Side-chain swaps in a minibinder against a bacterial HicB family protein

Target, HicB family protein: MQIKDYLNLPYSIITKKIHDESGVYYYAQVKELDGCQSSGETLEEVYTNIYEAMEGWIEAKLENGFTIPMPQDENNYSGKFLLRLPKSLHKELALNAEHEGVSLNQYVLYRLS

Starting binder, 80 residues: GLTIKEKAKLILKYRKELQRLAAKMIAAILEGDKAKAQELANQLDALQESIPPEVKAFVNKSHEKFMGEMFEEAQEKLAQ

A model of the two together, with the target as the first chain:
């Protein structure tokens, strides 16, 4: 498999908003890829940066003949389900995602993480 | 001091290069190429020394996790 194929797999990206001495920023890590972490000033930036970090992490191992951990996969779980929401909640989530510069799916994943 | 955006860029830069060198070093060890492994270890040490203080803790924590991953896989390959 090539790097692009791995980047399309459903890896678990965990994002957190951090408040510390540096100010307010975002942190992300890929659960299945130890040491695959990033930060960013905005939610949009940290999602961009975590995929760049994934690319480098995977490249380092593939180019040297090492194996890439597969996303955690349970036989009973596809990672997809249909959620029906009140119109007002759907609007709130969509507006928040737009404000943060991310997709609706990315925003919901951030909120559930 | 550095901005959050500047720190984020440095973290990505150093992590990418550290991981690249670490994977090559472990591969050289597994191949029995001691000279290559030592050269890569020296480059890795020099790179770690150059990490700016502002991001060193974050980068080192990430690197320790990656090295753990690499050592575990190397041990499995040697056991086969």
């Amino acid at each position: 498999m090539q790097i692009k194929d791995y980047l399309n797999l459903p890896y678990s990206i965990i994002t957190k908003k951090i408040h510390d001495e540096s100010g307010v920023y975002y942190y992300a890590q890929v659960k299945e890829l130890d040491g695959c972490q990033s930060s960013g000033e905005t939610l949009e930036e940290v999602y961009t940066n975590i995929y760049e970090a994934m690319e480098g992490w995977i490249e380092a191992k593939l180019e040297n003949g090492f194996t890439i951990p597969m996303p955690q996969d349970e036989n009973n779980y596809s990672g997809k389900f249909l959620l029906r929401l009140p119109k007002s909640l759907h609007k709130e989530l969509a507006l928040n995602a737009e404000h943060e510069g991310v997709s609706l799916n990315q925003y919901v994943l951030y909120r559930l993480s | 001091g550095l901005t959050i955006k500047e720190k984020a860029k440095l973290i990505l830069k150093y992590r990418k290069e550290l991981q690249r060198l670490a994977a090559k070093m472990i591969a050289a060890i597994l191949e029995g190429d001691k000279a290559k492994a030592q050269e890569l270890a020296n480059q890795l040490d020099a790179l770690q020394e150059s990490i700016p203080p502002e991001v060193k803790a974050f980068v080192n924590k990430s690197h320790e996790k990656f090295m753990g991953e690499m050592f575990e896989e190397a041990q499995e390959k040697l056991a086969q």

Binder helix 1 runs from the target strand at Q37 to G40, along the helix bearing N49, A53, W57 and A60, to the loop at target F66. Binder helix 3 lies against target D34, G35, W57, K61 and the same loop. Nothing here is measured; all structures and effects are predicted. Swaps always refer to the binder, and each variant is compared with the parent, the best design so far.

The L12V/A23Q variant is predicted to bind far more weakly than the parent. The shorter valine loses leucine's packing on target N49 and A53. Glutamine adds hydrogen bonds to target N64, but binder Q19 lets go of target G35 and W57. The new bonds apparently cannot offset a loosened middle of helix 1.

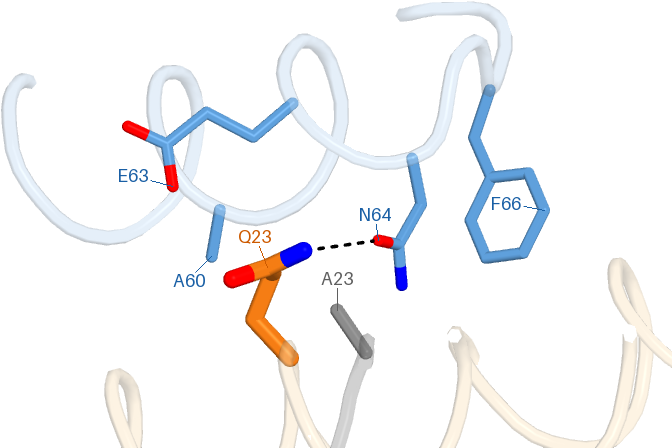
A23Q beside target A60, E63, N64 and F66, with the old side chain gray, the new one orange and target residues blue. The close-ups each come from a single predicted structure, whose polar contacts are dashed; the text goes by what most predictions agree on, which may be fewer bonds.

Given L12E/Q19M/A23H, the binder is expected to bind far worse. No reliable pose emerges. Plausible costs are a charge where leucine packed, loss of the hydrogen bond from Q19 to the target G35 backbone, and a ring where alanine met target A60.

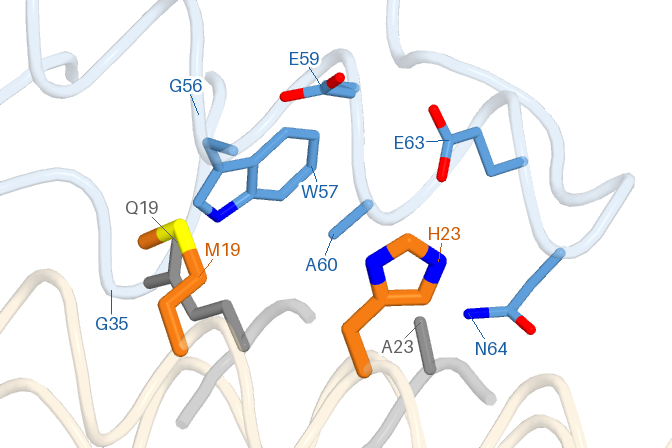
A23H and Q19M near target G35, W57, A60 and N64.

For predicted binding, A23L/A27L/E69I is highly detrimental. The complex is too uncertain to read. Both alanines sit against the target in the parent, so leucines may crowd it, and isoleucine cannot keep the salt bridge to target K61.

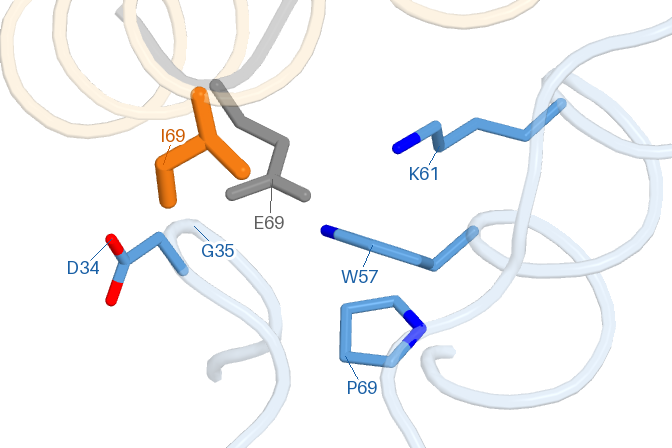
E69I laid onto the parent's pose, with target D34, G35, W57 and K61.

Modelled binding of L12M/F66M/E69R is much weaker than the parent's, with no dependable placement. The swaps alter two hydrophobic contacts, including binder F66 on target W57, and put a positive charge where glutamate paired with target K61. Any of these could contribute.

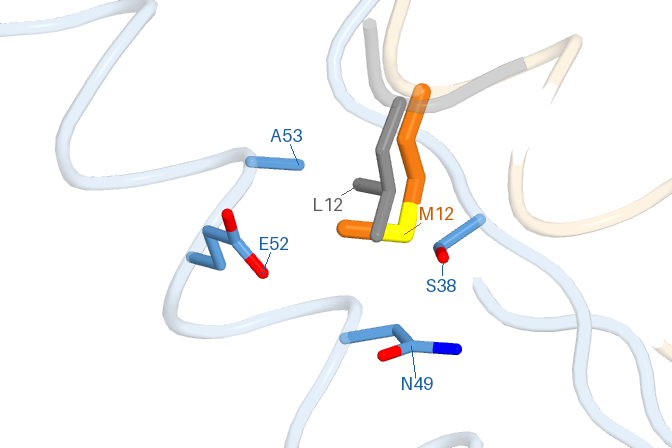
L12M with target S38, N49, E52 and A53.

With K65H/F66R/E73N, the binder is expected to bind much worse. It adopts a different pose, with H65 against target H90 and neither R66 nor N73 in lasting contact. Losing the ring on target W57 along with glutamate's bonds to target K61 and T67 probably unseats helix 3.

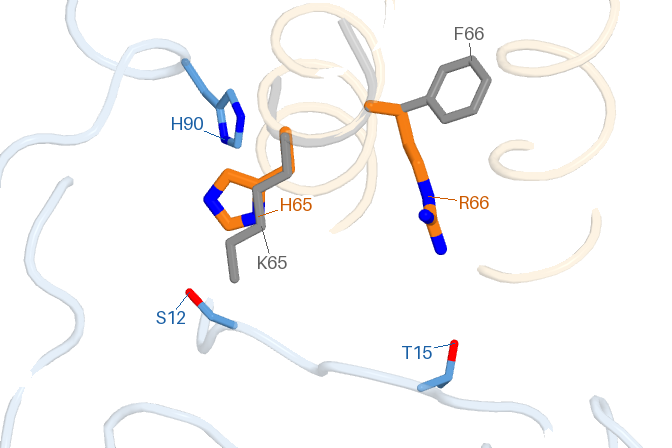
K65H and F66R with target S12, T15 and H90, the old binder laid onto the new pose.

As far as computed binding goes, A8T/Q19L/F58H is detrimental. Threonine gains a hydrogen bond to target S39. Leucine still rests on target W57, but its side chain cannot bond to the target G35 backbone, and binder S62 loses its bond there too. Histidine gives up most of the packing at target Y27 and Q37. Together these losses seem to outweigh the gain.

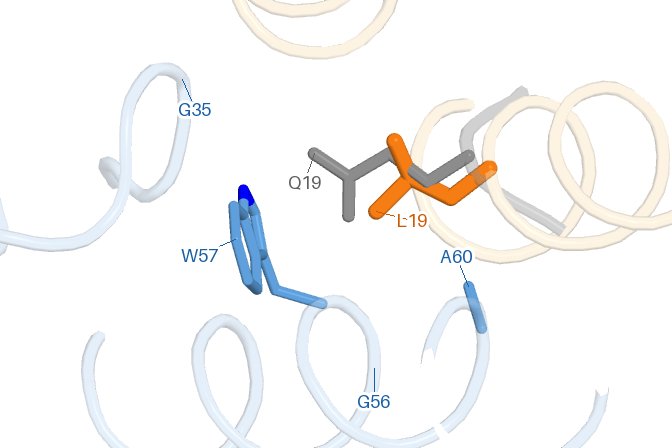
Q19L with target G35, G56, W57 and A60.

The I4Y/K5L/R20Q variant has far weaker predicted binding than the parent. Tyrosine hydrogen-bonds to target S39 and G40, and glutamine to target E63. However, the K5 salt bridge to target E45 disappears, as do the packing of binder L12 and the bond from binder Q19 to target G35. The bulkier end of helix 1 may lever its middle away.

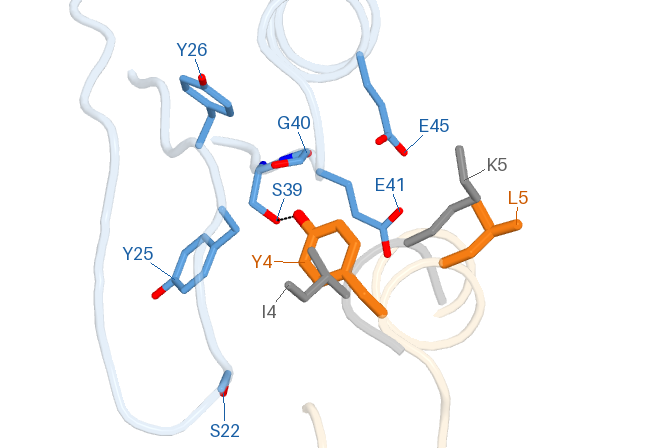
I4Y and K5L near target Y25, S39, G40, E41 and E45.

If the binder takes L12A/A23G/K24L, it is predicted to bind far worse. Alanine falls short of target N49 and A53, glycine removes the methyl group against target A60, and position 24 only grazes target N64 either way. The bond from binder Q19 to target G35 is again lost, suggesting that it depends on the packing around it.

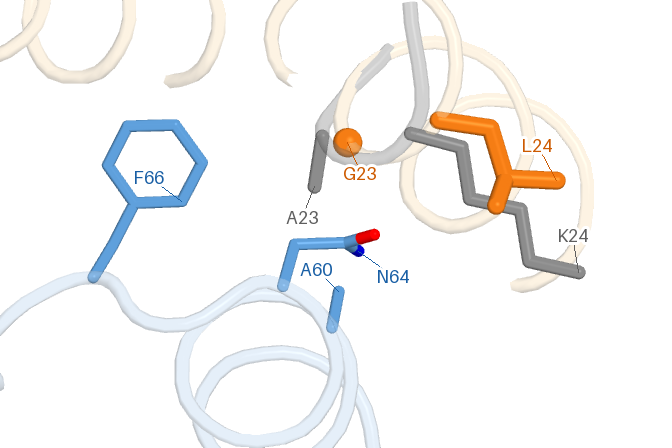
A23G and K24L with target A60, N64 and F66.

For predicted binding, K7L/E69D is beneficial. Leucine gives up a hydrogen bond to target S22. Aspartate stays near the like-charged target D34 and, in this model, loses contact with target W57 and K61. Elsewhere, binder L12 reaches target E52, A27 meets target N64, and K77 trades packing for a bond to the target G65 backbone. The local contacts do not explain the gain. Both swaps are carried forward in the new parent.

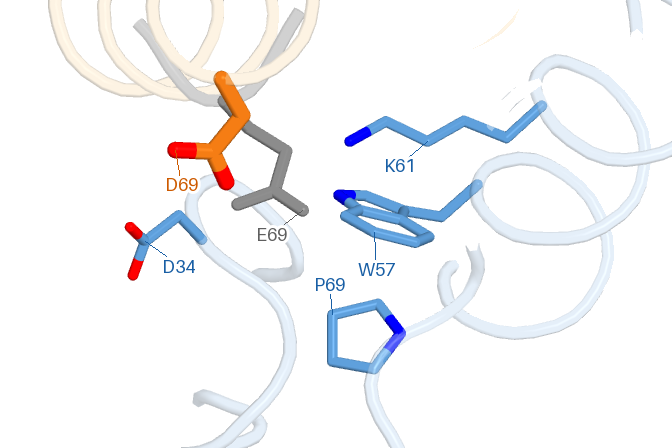
E69D with target D34, W57, K61 and P69.

Computed binding of A8Q/F66N is far weaker than that of the new parent, and its pose is uncertain. Glutamine needs more room than alanine at target S39, while the small, polar asparagine is probably a poor substitute for a ring lying on target W57 and K61.

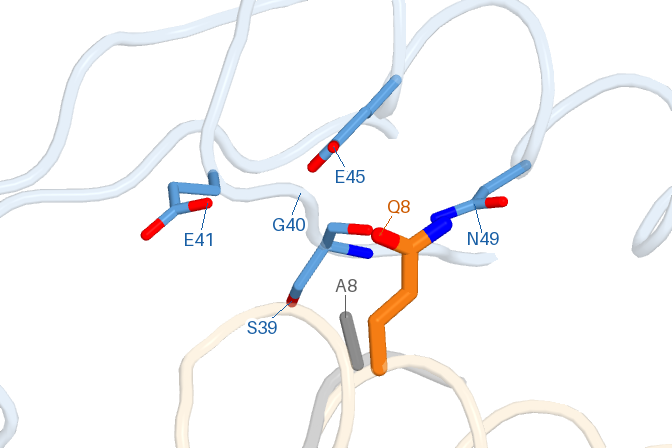
A8Q laid onto the parent's pose, with target S39, G40, E45 and N49.

Given L12H/F66W/D69G, the binder is expected to bind much worse. Histidine keeps target E52 but loses target N49 and A53, and glycine leaves target D34. Tryptophan still covers target W57 and K61 and adds A60, so the visible losses lie mainly at the other two positions, though no swap is isolated.

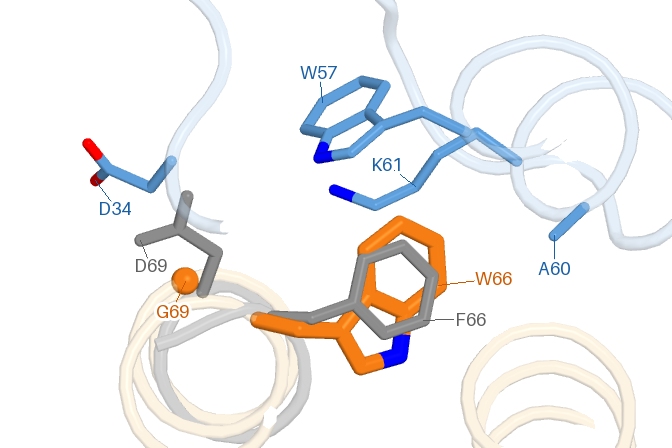
F66W and D69G with target D34, W57, A60 and K61.

In terms of modelled binding, K5R/Q19R/D69V is strongly detrimental. There is no trustworthy pose to inspect. Arginine may be too long for the place glutamine occupies at the target G35 backbone, and valine removes an acid near target K61.

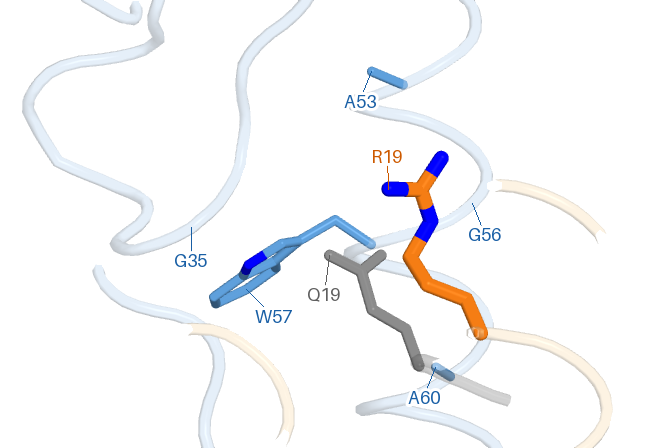
Q19R with target G35, A53, G56, W57 and A60.

The A8D/R15Q/K61D variant is predicted to bind more strongly than the parent. D8 adds a hydrogen bond to target S39, despite the like charge of target E45 nearby. Q15 keeps arginine's bond to the target Q37 backbone with a smaller, neutral side chain. Binder position 61, previously without a lasting contact, now also bonds to target Q37. The gain plausibly comes from short polar groups engaging this strand, and all three swaps pass into the parent.

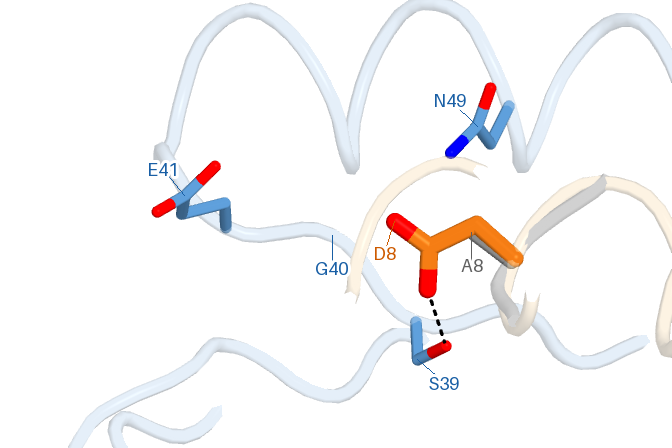
A8D with target S39, G40, E41 and N49, the old binder laid onto the new pose.

With A27S/Q48Y, the binder is predicted to bind worse. Serine sits on target F66 as alanine did. On helix 2, tyrosine loses glutamine's hydrogen bond to target N105 and finds no replacement. That loss is the more apparent cause, and a new salt bridge from binder K16 to target E52 does not seem to compensate.

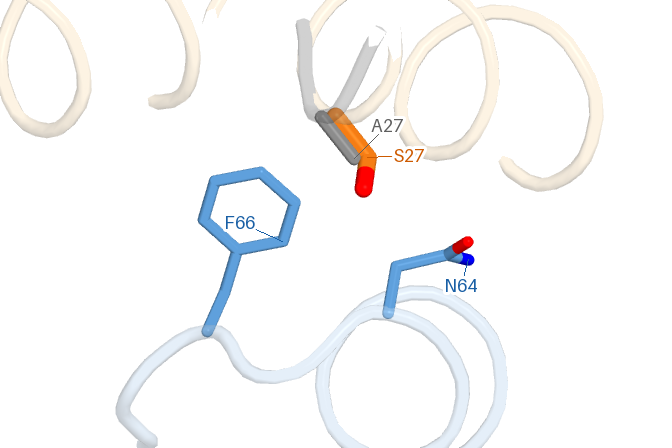
A27S with target N64 and F66.

As far as predicted binding goes, F58Q/K65H/F66N is detrimental. Histidine hydrogen-bonds to target D34 and H90, but both amides merely brush the surfaces the rings covered, around target Q37 and W57. Binder K5 also loses its bridge to target E45, and Q19 its bond to target G35. New polar contacts appear not to repay the lost packing.

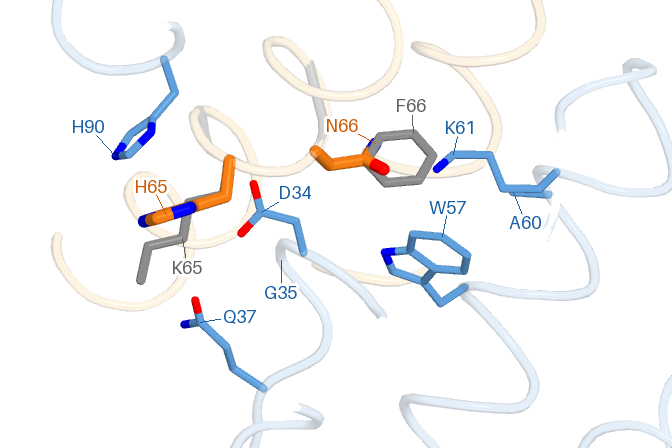
K65H and F66N near target D34, G35, W57, K61 and H90.

Modelled binding of R20D/L78H is on par with the parent's. Aspartate replaces a scarcely engaged arginine and approaches the like-charged target E63, while histidine loosens the contact with target L112. Binder F71 picks up target L89. Both swapped positions seem peripheral, and the parent is kept.

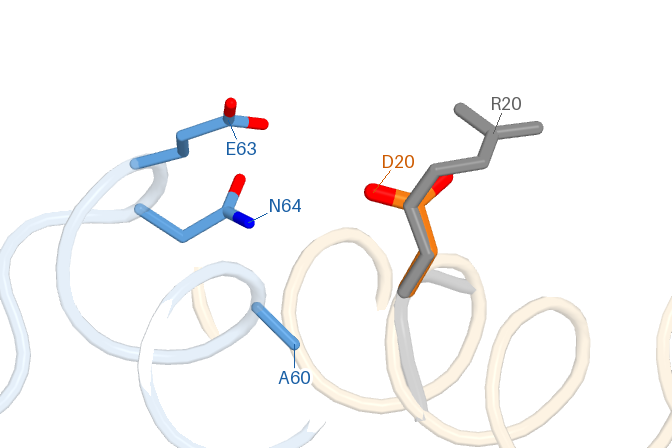
R20D with target A60, E63 and N64.

If given A23S/F58Q/F71Y, the binder is expected to bind about the same. Serine stays against target A60 and hydrogen-bonds to its backbone and to target N64. Tyrosine keeps phenylalanine's contacts with target L93, V108, R111 and L112. Glutamine again sheds the packing at position 58, which hints that the other swaps drove the decline in F58Q/K65H/F66N, although compensation here is possible. The parent stays.

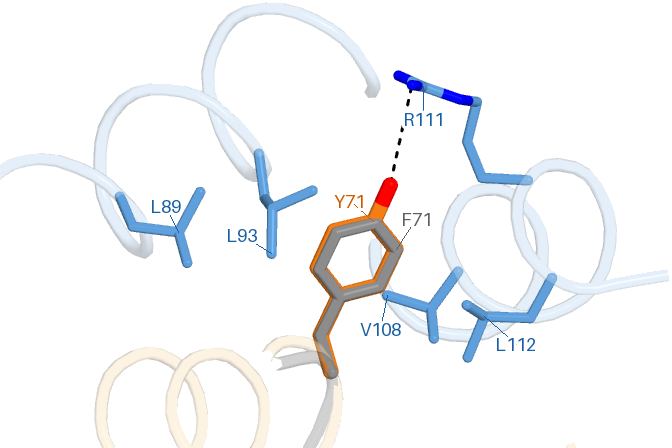
F71Y with target L89, L93, V108, R111 and L112.

For computed binding, M25L/A27Y/E73W is highly detrimental. Leucine loses methionine's contact with target V108, and tyrosine leaves target F66. Tryptophan does touch target F66, but forfeits the salt bridge to target K61 and the hydrogen bonds to target T67. Binder Q15 also loses its bond to target Q37, so the disturbance seems to travel along helix 1.

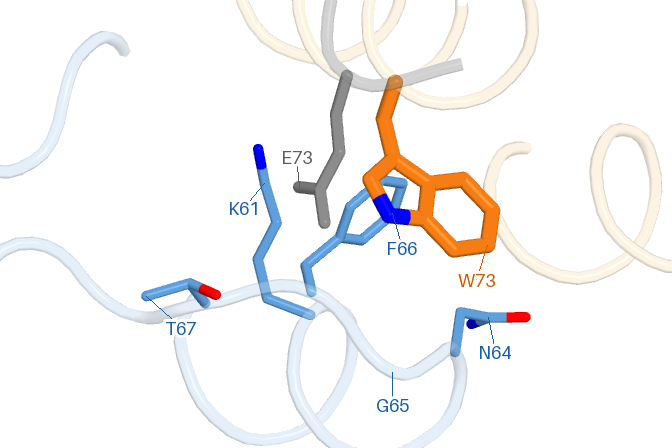
E73W with target K61, N64, G65, F66 and T67.

The K5I/Q38M variant is predicted to bind about as well as the parent. Isoleucine drops the salt bridges to target E41 and E45. Methionine loses a hydrogen bond to target Q106 but still lies on target L109. These polar links may be worth little because water competes for them. Neither swap is kept.

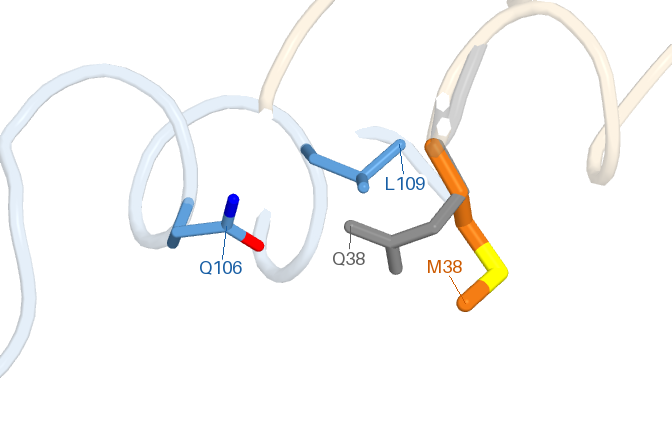
Q38M with target Q106 and L109.

The best design overall is the start plus K7L/A8D/R15Q/K61D/E69D. It has a confidently modelled interface and is predicted to bind far better than the start.

Final binder: GLTIKELDKLILKYQKELQRLAAKMIAAILEGDKAKAQELANQLDALQESIPPEVKAFVNDSHEKFMGDMFEEAQEKLAQ

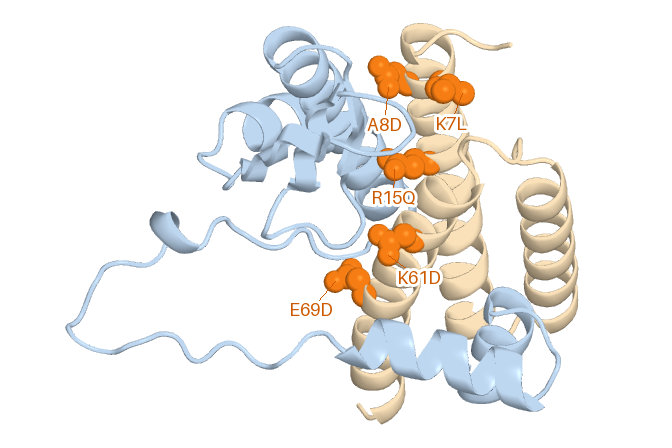
The whole final complex, with the target pale blue, the binder pale orange and side chains that differ from the start as orange spheres.

Since the swaps come in groups, preferences at single positions are inferences. Along the target helix from N49 to N64, the predictions favor a binder with leucine at 12, phenylalanine at 66 on target W57, and glutamine at 19 reaching the target G35 backbone. Every variant that alters one of these fares worse. The predictions also favor alanine or serine at 23, and glutamate at 73 to engage target K61 and T67. At the target strand they favor compact hydrogen-bonding groups, namely binder D8, Q15 and D61 as a set. Binder L7 and D69 are favored as a pair, and D69 pairs with target K61 in the final model.

On the target's other contact surface, the predictions favor an aromatic ring at binder position 71 against target L93, V108 and L112, with hydrophobic support from binder M25 and a hydrogen bond from Q48 to target N105. Binder positions 5, 20, 38, 58 and 78 look more tolerant. The models argue against bulky residues at 23 or 27, against removing the acid at 69 or 73, and against adding outlying hydrogen bonds at the expense of the central packing.